# Designing a minibinder against a Streptosporangium PLAT domain-containing protein

The target is a PLAT domain-containing protein from Streptosporangium.

Target sequence: MLVGTLCTAFAGGVDAVKGARSLFGRPAPGSEASVTEPVAANATPWNPCQVMRGSARLQAGKSLVAAVRQPYDKKARYHFELIEVGGDGTWTVALPLDPGDPAAGGRTYKITLLDADSRWVAHVIDAAGGGSETSWKARATPPRSSSLISFSILRSLGTGNC

Starting minibinder: MEIGQQSNRELSPEEEKEFKKLKEKLKKAKSFKEREKLVKKAAKKMKFKKVSMVIHKAKLTGDPAVVVKFEDKDGETILLIMFPDENESIN

Predicted starting complex, target first:
């Protein structure tokens, strides 16, 4: 009964979904993102080059971007990292937390995931990435971007490489 | 035309005002040449060391935009990126 309804949703559901969406005329939900690794928003220190994993569903024309900053230092620029979201909605990114700087150990970083205008991201990386294909720095978040999730972490001691 | 801005430094209140005026004028301009004149005038008024304005094709997407980069005497940059509307000429 319920299983049969679920099992046939894709084959017959294309017509039903198309009709239902036109009848309701509702706007699509906004972008969403979540972090699955590292596990929990506990105060476990993050490595100088921290691999982060999660999922996302982005509105059309949006790209997922990680923004990294030390919030107590108003002069610090954001480090932005473009995240490639797979077809299944999963993603992985290596985030640099000043990895060559041992004095960064024990400092707090704010991590924000943004949905950013894909056109902006594509051009700004070329213009301001300094040769990187996936990153750039700036003092402000990208125009027309929204914060999807934001949290603070402690940087572990030591150094590393991305 | 949509115009985005990012800065690698804080802008003075005077610079904020001038960039706001510049963006309004750029949206009304009808050609690349007209926009180029506006950008050069603004760079001179705000005393930027150099400015560039190019039609740029993004490596990731192939899509065109006009990229303006202002560089101050300390090497810090302010970026404007202008995206043409669907039927708008960027030339």
């Amino acid at each position: 009964m319920l299983v049969g309804t679920l099992c046939t949703a894709f084959a017959g559901g294309v017509d039903a979904v198309k009709g239902a969406r036109s009848l309701f005329g509702r706007p699509a939900p906004g972008s969403e993102a979540s972090v699955t690794e590292p596990v929990a928003a506990n105060a476990t220190p993050w490595n100088p080059c921290q691999v982060m994993r999660g999922s996302a569903r982005l509105q059309a024309g949006k790209s997922l971007v990680a923004a990294v900053r030390q919030p107590y230092d108003k002069k610090a620029r954001y480090h932005f990292e473009l995240i490639e979201v797979g077809g299944d909605g999963t993603w992985t990114v290596a985030l640099p937390l000043d990895p060559g700087d041992p004095a960064a150990g024990g400092r707090t970083y704010k991590i924000t995931l943004l949905d950013a205008d894909s056109r902006w991201v594509a051009h700004v990386i070329d213009a301001a990435g300094g040769g990187s294909e996936t990153s750039w720095k700036a003092r402000a978040t990208p125009p027309r971007s929204s914060s999807l999730i934001s949290f603070s972490i402690l940087r572990s001691l030591g150094t590393g490489n991305c | 035309m949509e115009i985005g801005q990012q800065s690698n430094r804080e802008l003075s209140p005077e610079e904020e005002k001038e960039f706001k005026k510049l963006k309004e004028k750029l949206k009304k301009a009808k050609s690349f040449k007209e926009r180029e004149k506006l950008v050069k005038k603004a760079a001179k008024k705000m005393k930027f060391k150099k400015v560039s304005m190019v039609i740029h094709k993004a490596k990731l997407t192939g899509d065109p935009a006009v990229v303006v980069k202002f560089e101050d005497k300390d090497g810090e940059t302010i970026l404007l990126i202008m995206f043409p509307d669907e039927n708008e000429s960027i030339n």

Every structure and every verdict on binding here comes from computation, not from experiment.

## The first strand and the target's helix

The first variant combines S7->D and N8->F. Binder S7, on the first strand, makes a backbone-to-backbone hydrogen bond with target R139, and N8, in the following loop, bonds to that arginine through its own backbone. The pair is predicted to weaken binding. D7 keeps its bond, but F8 bonds to target R77 instead and packs against target A128 and K137, while binder Q6 loses a hydrogen bond to target W136. The new packing may not repay this rearrangement, and the starting design remains the parent, the best design so far.

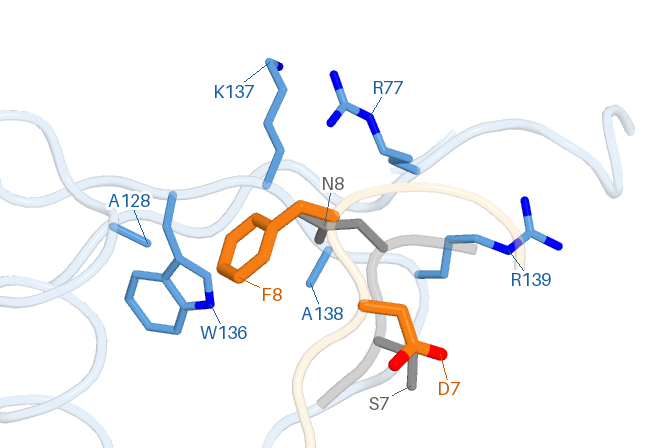
S7->D and N8->F near target R77, A128, K137 and R139, with old side chains in gray, new ones in orange and target residues in blue. In every panel, a dashed line is a polar contact in that particular model; the text counts only contacts that most of the models share.

Next, S7->A changes the same strand position, and K59->P replaces a loop lysine that packs on target D126 and bonds to it through the backbone. The modelled interface deteriorates sharply, and no reliable pose emerges. Proline has no backbone NH to donate and restricts a loop's shape, so it could disrupt the hold on D126, although the alanine may also contribute.

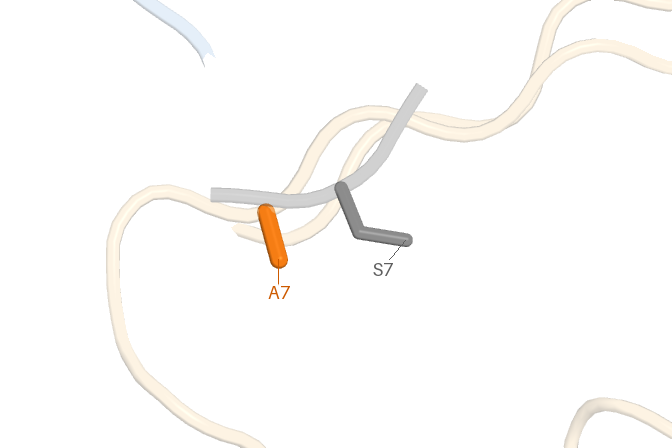
The site of S7->A, with no target residue close enough to be drawn.

N8->W revisits the loop beside target R139. Its partner, H56->S, shortens a second-strand histidine that packs against and hydrogen-bonds to H123 and D126 on the target's helix. This variant is inferior by the score. W8 settles against target R77, A128 and K137, much as phenylalanine did, and S56 only grazes H123. Serine is probably too short to bridge the two helix residues.

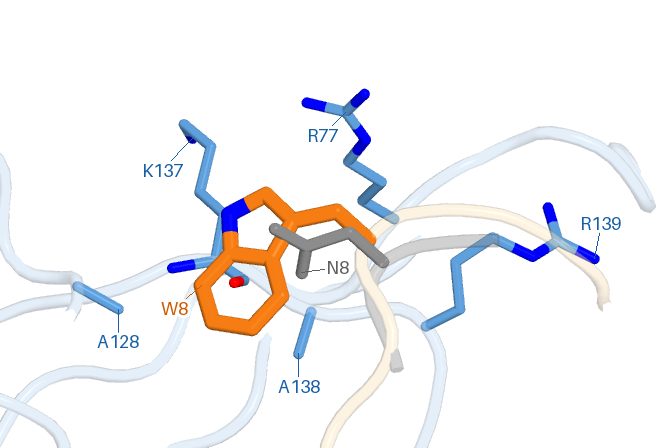
N8->W among target R77, A128, K137, A138 and R139.

Further along the second strand come K57->I and A58->G. K57 only brushes target H123 and D126, whereas A58 packs against target A122 and H123. Binding is predicted to weaken greatly, and the complex can no longer be placed with confidence. Glycine removes the methyl group that meets the helix and tends to destabilize strands, a plausible cause that cannot be separated from the change at 57.

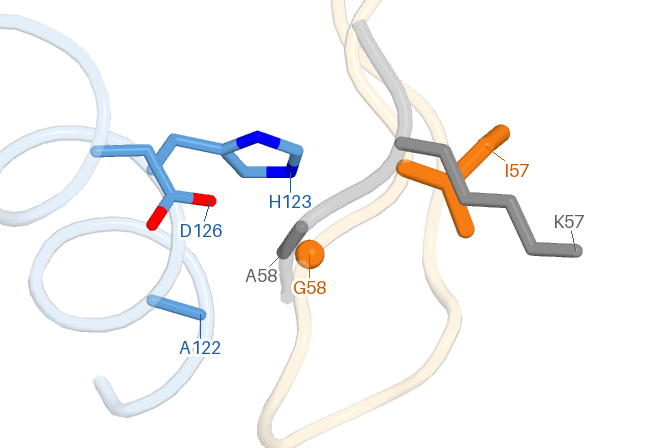
K57->I and A58->G beside target A122, H123 and D126.

## The sheet facing H123

H56->N offers another replacement for the histidine touching target H123 and D126. It comes with M82->L, at a fourth-strand position with no lasting target contact. The modelled interface improves, and both mutations pass into the new parent. N56 keeps the hydrogen bonds to H123 and D126 and still packs on H123. Its compact amide may satisfy these partners with less crowding than a ring, though L82 could also help through the binder's fold.

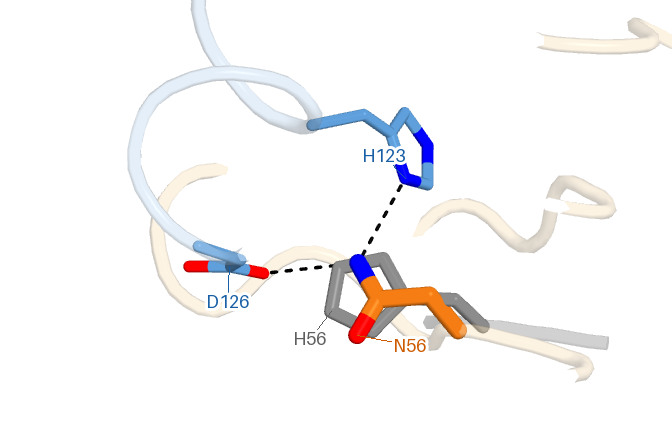
H56->N beside target H123 and D126.

S7->D returns, at a serine that now only skims target R139 and A140. With it comes A65->M, on the third strand, where alanine packs against target H123. The result is far inferior by the score and has no trustworthy pose. Since D7 allowed a pose earlier, suspicion falls on methionine, which may be too long for the space against H123.

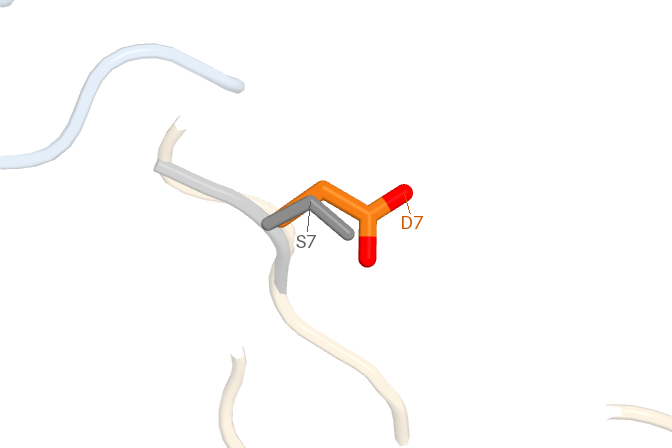
S7->D in the variant laid onto the parent's pose, with no target residue close enough to be drawn.

V67->F enlarges a third-strand residue lightly touching target H123 and A127, while I81->V trims a fourth-strand residue packed on target W120, H123 and V124. Together they are predicted to weaken binding severely, again leaving the pose uncertain. Adding bulk at one spot and removing it at another may spoil the sheet's fit to the helix.

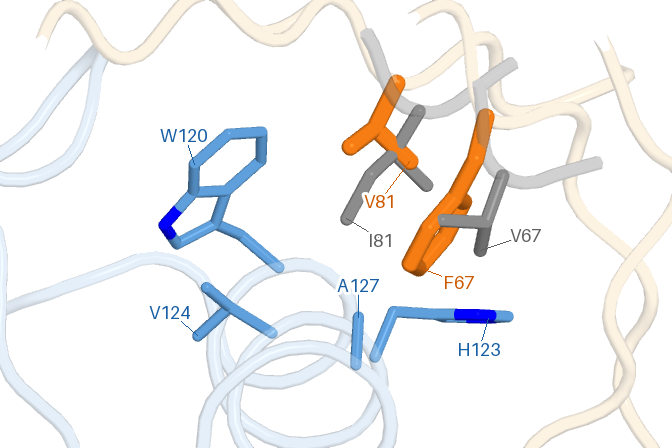
V67->F and I81->V facing target W120, H123, V124 and A127.

## The stretch beside R139

Q6->W replaces a first-strand glutamine that packs on target W120 and A138, and R9->K alters a loop residue at the fringe of target R139. The modelled interface deteriorates markedly. W6 lies against target A138, P142 and P143 but no longer W120, and K9 has no steady contact. Elsewhere, binder I81 loses its packing on W120, and binder K69 loses its hydrogen bond to the backbone of target A127. These distant losses suggest that the large ring shifts the binder off the helix.

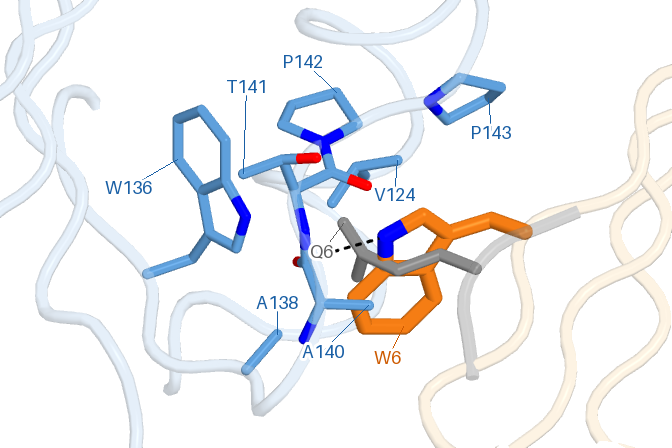
Q6->W near target A138, A140, T141, P142 and P143.

N8->S and R9->Y change neighbouring loop residues. In this parent, N8 is in slight contact with target R77, A138 and R139, and R9 with R139 alone. The variant is inferior by the score. S8 makes a backbone hydrogen bond to R139, and Y9 remains peripheral, so the contacts do not explain the decline.

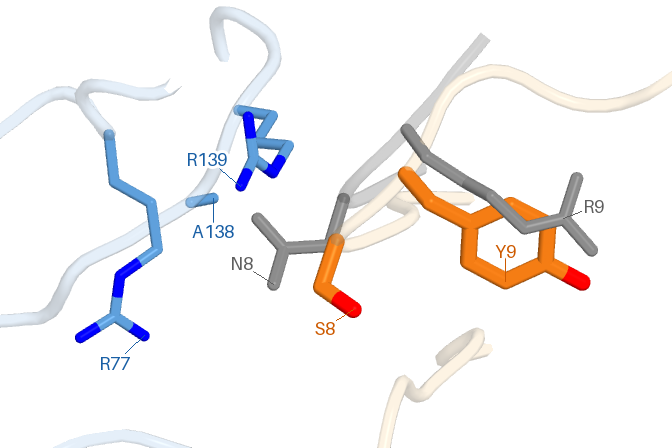
N8->S and R9->Y near target R77, A138 and R139.

## The turn at D126 and the flanks of the helix

K59->R changes the loop lysine that packs on and bonds to target D126. D63->S changes a third-strand aspartate whose backbone bonds to target H123. Predicted binding is essentially unchanged, and the parent is kept. R59 preserves the old contacts while adding a salt bridge to D126 and a hydrogen bond to the backbone of target S132, and S63 gains a side-chain bond to H123. Polar groups give up bonds to water when they pair, which may be why these additions bring no net benefit.

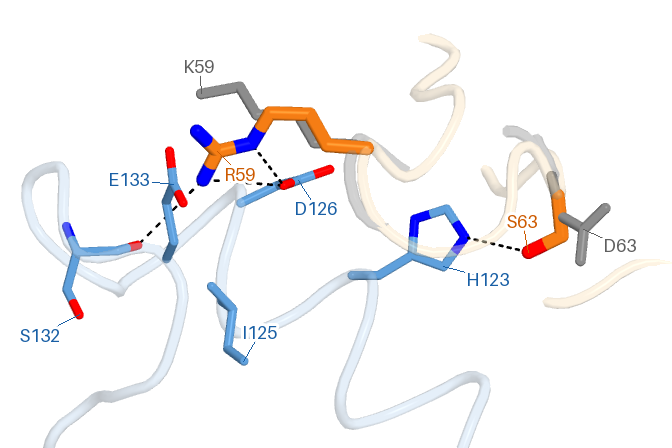
K59->R and D63->S near target H123, D126, S132 and E133.

N8->F, at the loosely engaged position near target R139, is now paired with L60->R, which replaces a loop leucine packed on target A122. This combination is predicted to weaken binding. F8 packs on target A128, K137 and A138, while R60 leaves A122 to touch target L82 and bond to the backbone of target E133. Losing the nonpolar contact with the helix may hurt, but F8 has already appeared in an inferior variant and could share the responsibility.

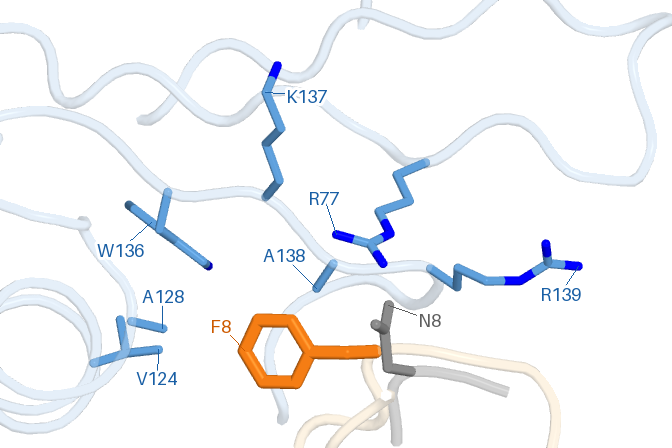
N8->F among target R77, A128, K137, A138 and R139.

N8->I puts a branched hydrophobic residue in that same loop, and N56->H restores histidine where asparagine bonds to target H123 and D126. By the score, this variant is greatly inferior. I8 makes a backbone bond to target R139, and H56 bonds to and packs on both helix residues, so the contacts reveal no obvious defect. The result agrees with a preference for asparagine at 56 without isolating it.

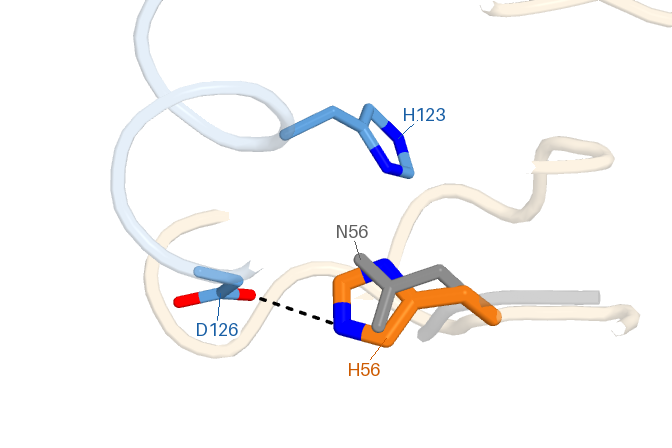
N56->H beside target H123 and D126.

G4->D adds a side chain to the first strand, where glycine scarcely reaches target W120 and P143. F83->D replaces a fourth-strand ring packed against target R119 and W120. The modelled interface deteriorates. D4 packs on W120 and P143 and forms a salt bridge with target R144, while D83 forms one with R119 but loses the ring's packing. Exposed charge pairs are probably a poor exchange for aromatic contact with W120.

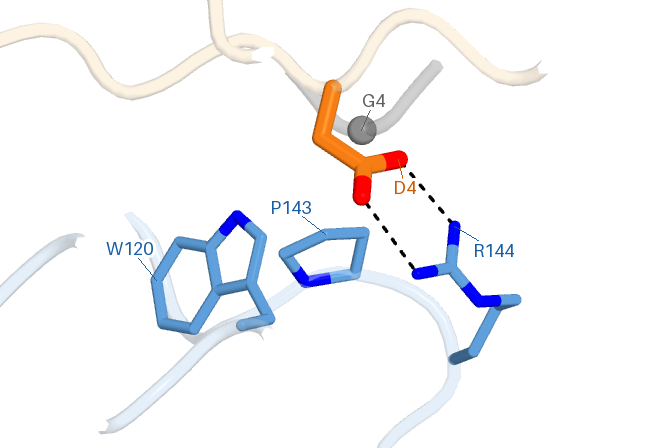
G4->D near target W120, P143 and R144.

D63->A removes the charge from the residue whose backbone bonds to target H123, and S89->N changes a loop residue with no steady target contact. The pair is predicted to strengthen binding and is carried forward. A63 retains the backbone bond, and N89 still has no regular partner on the target. Shedding a carboxylate near a helix that carries D126 might help, but serine at 63 came with no gain, so the cause remains open.

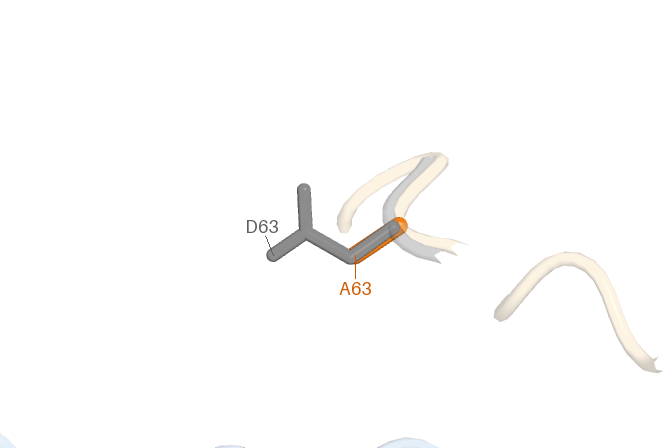
The site of D63->A, with no target residue close enough to be drawn.

## The patch around W120

G4->F places a ring where glycine hardly touches target W120 and P143. It is accompanied by K47->G, in a loop without steady target contact. The variant is superior by the score and becomes the parent. F4 packs against target D117, W120, P143 and R144, and binder Q6 gains hydrogen bonds to the backbone of target A140 and T141. The ring probably fills vacant space and steadies the first strand. G47 makes no lasting contact, although an indirect contribution is possible.

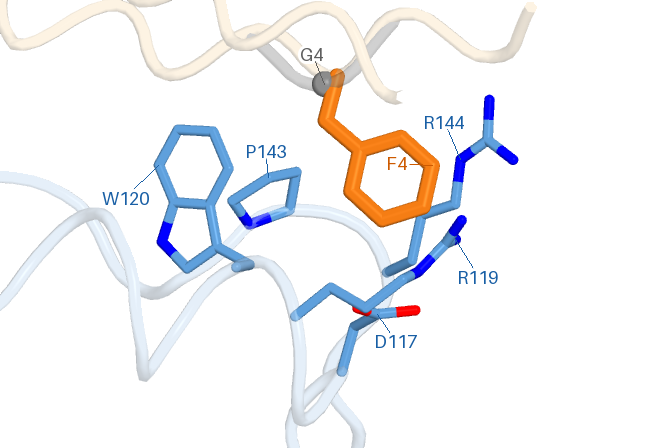
G4->F among target D117, R119, W120, P143 and R144.

K57->Y replaces a lysine just grazing target D126, and I81->W enlarges the residue packed on target W120 and H123. A large loss of binding is predicted. Y57 stays marginal, and W81 packs on W120, H123 and also target V124. However, binder Q6 loses its packing on W120 and its bond to target A140, and binder N8 loses its bond to the backbone of target R139. The tryptophan may push the first strand out of place. With valine also part of a much poorer variant, position 81 seems sensitive to size, though both of these variants also alter another residue.

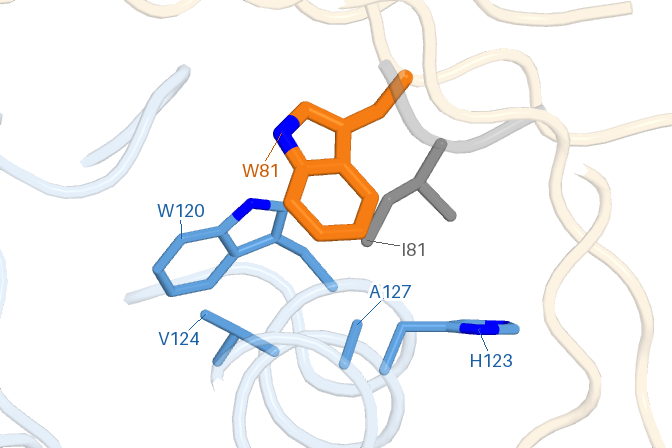
I81->W facing target W120, H123, V124 and A127.

F4->G removes the ring lying on target D117, W120, P143 and R144, while N56->H replaces the amide engaging target H123 and D126. The modelled interface deteriorates substantially. G4 makes only glancing contacts, and binder Q6 loses its bonds to target A140 and T141, supporting the idea that F4 holds this strand in position. H56 makes the same kinds of contact as asparagine, so any cost there is subtler than a missing bond.

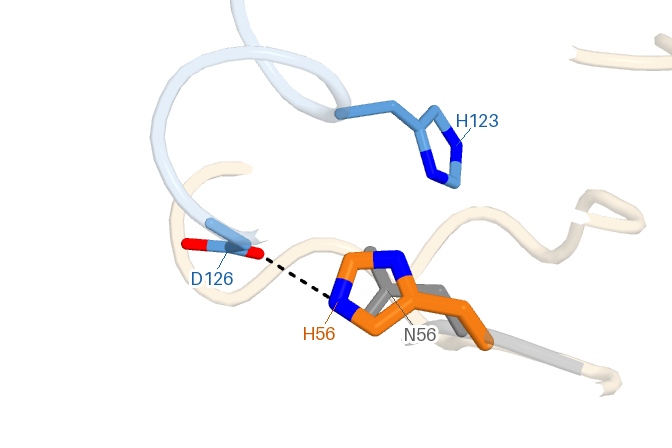
N56->H next to target H123 and D126.

## The whole interface

The best design carries G4->F, K47->G, H56->N, D63->A, M82->L and S89->N. It is far superior to the start by the score, and its interface is modelled with confidence.

Final minibinder: MEIFQQSNRELSPEEEKEFKKLKEKLKKAKSFKEREKLVKKAAKKMGFKKVSMVINKAKLTGAPAVVVKFEDKDGETILLILFPDENENIN

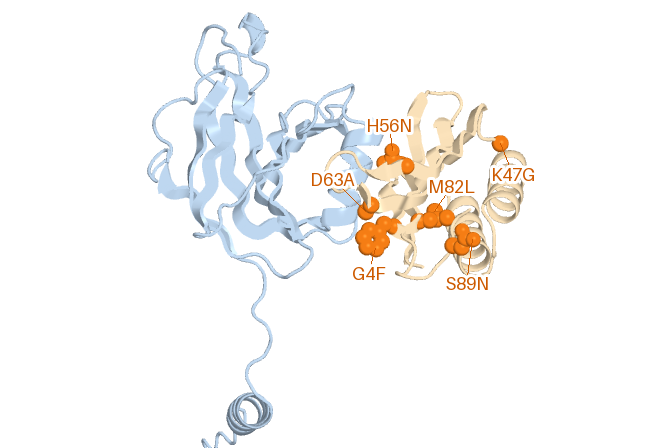
The final complex, with the target in pale blue, the binder in pale orange and side chains that differ from the start as orange spheres.

The predictions favor a binder that covers the target's helix from R119 to D126 and also holds the loop from R139 to R144. Around target W120, they favor nonpolar packing from binder F4, L79, I81 and F83, with aromatic rings at 4 and 83 and a medium-sized side chain at 81. Facing target A122 and H123, they favor small residues at binder 58 and 65 and leucine at 60.

The preferred polar contacts are compact. Binder N56 bridges target H123 and D126, and the backbones of binder 59 and 63 bond to D126 and H123 respectively, with some freedom in their side chains. Binder Q6 and N8 bond to the target's backbone from R139 to T141, while binder E2 and E76 pair with target R119 and R139.

Because the mutations came in pairs, individual preferences remain inferences. Still, the predictions argue against bulky residues at binder 6, 8, 65 and 67, resizing I81, glycine at 58, proline at 59, and trading nonpolar packing for additional charge.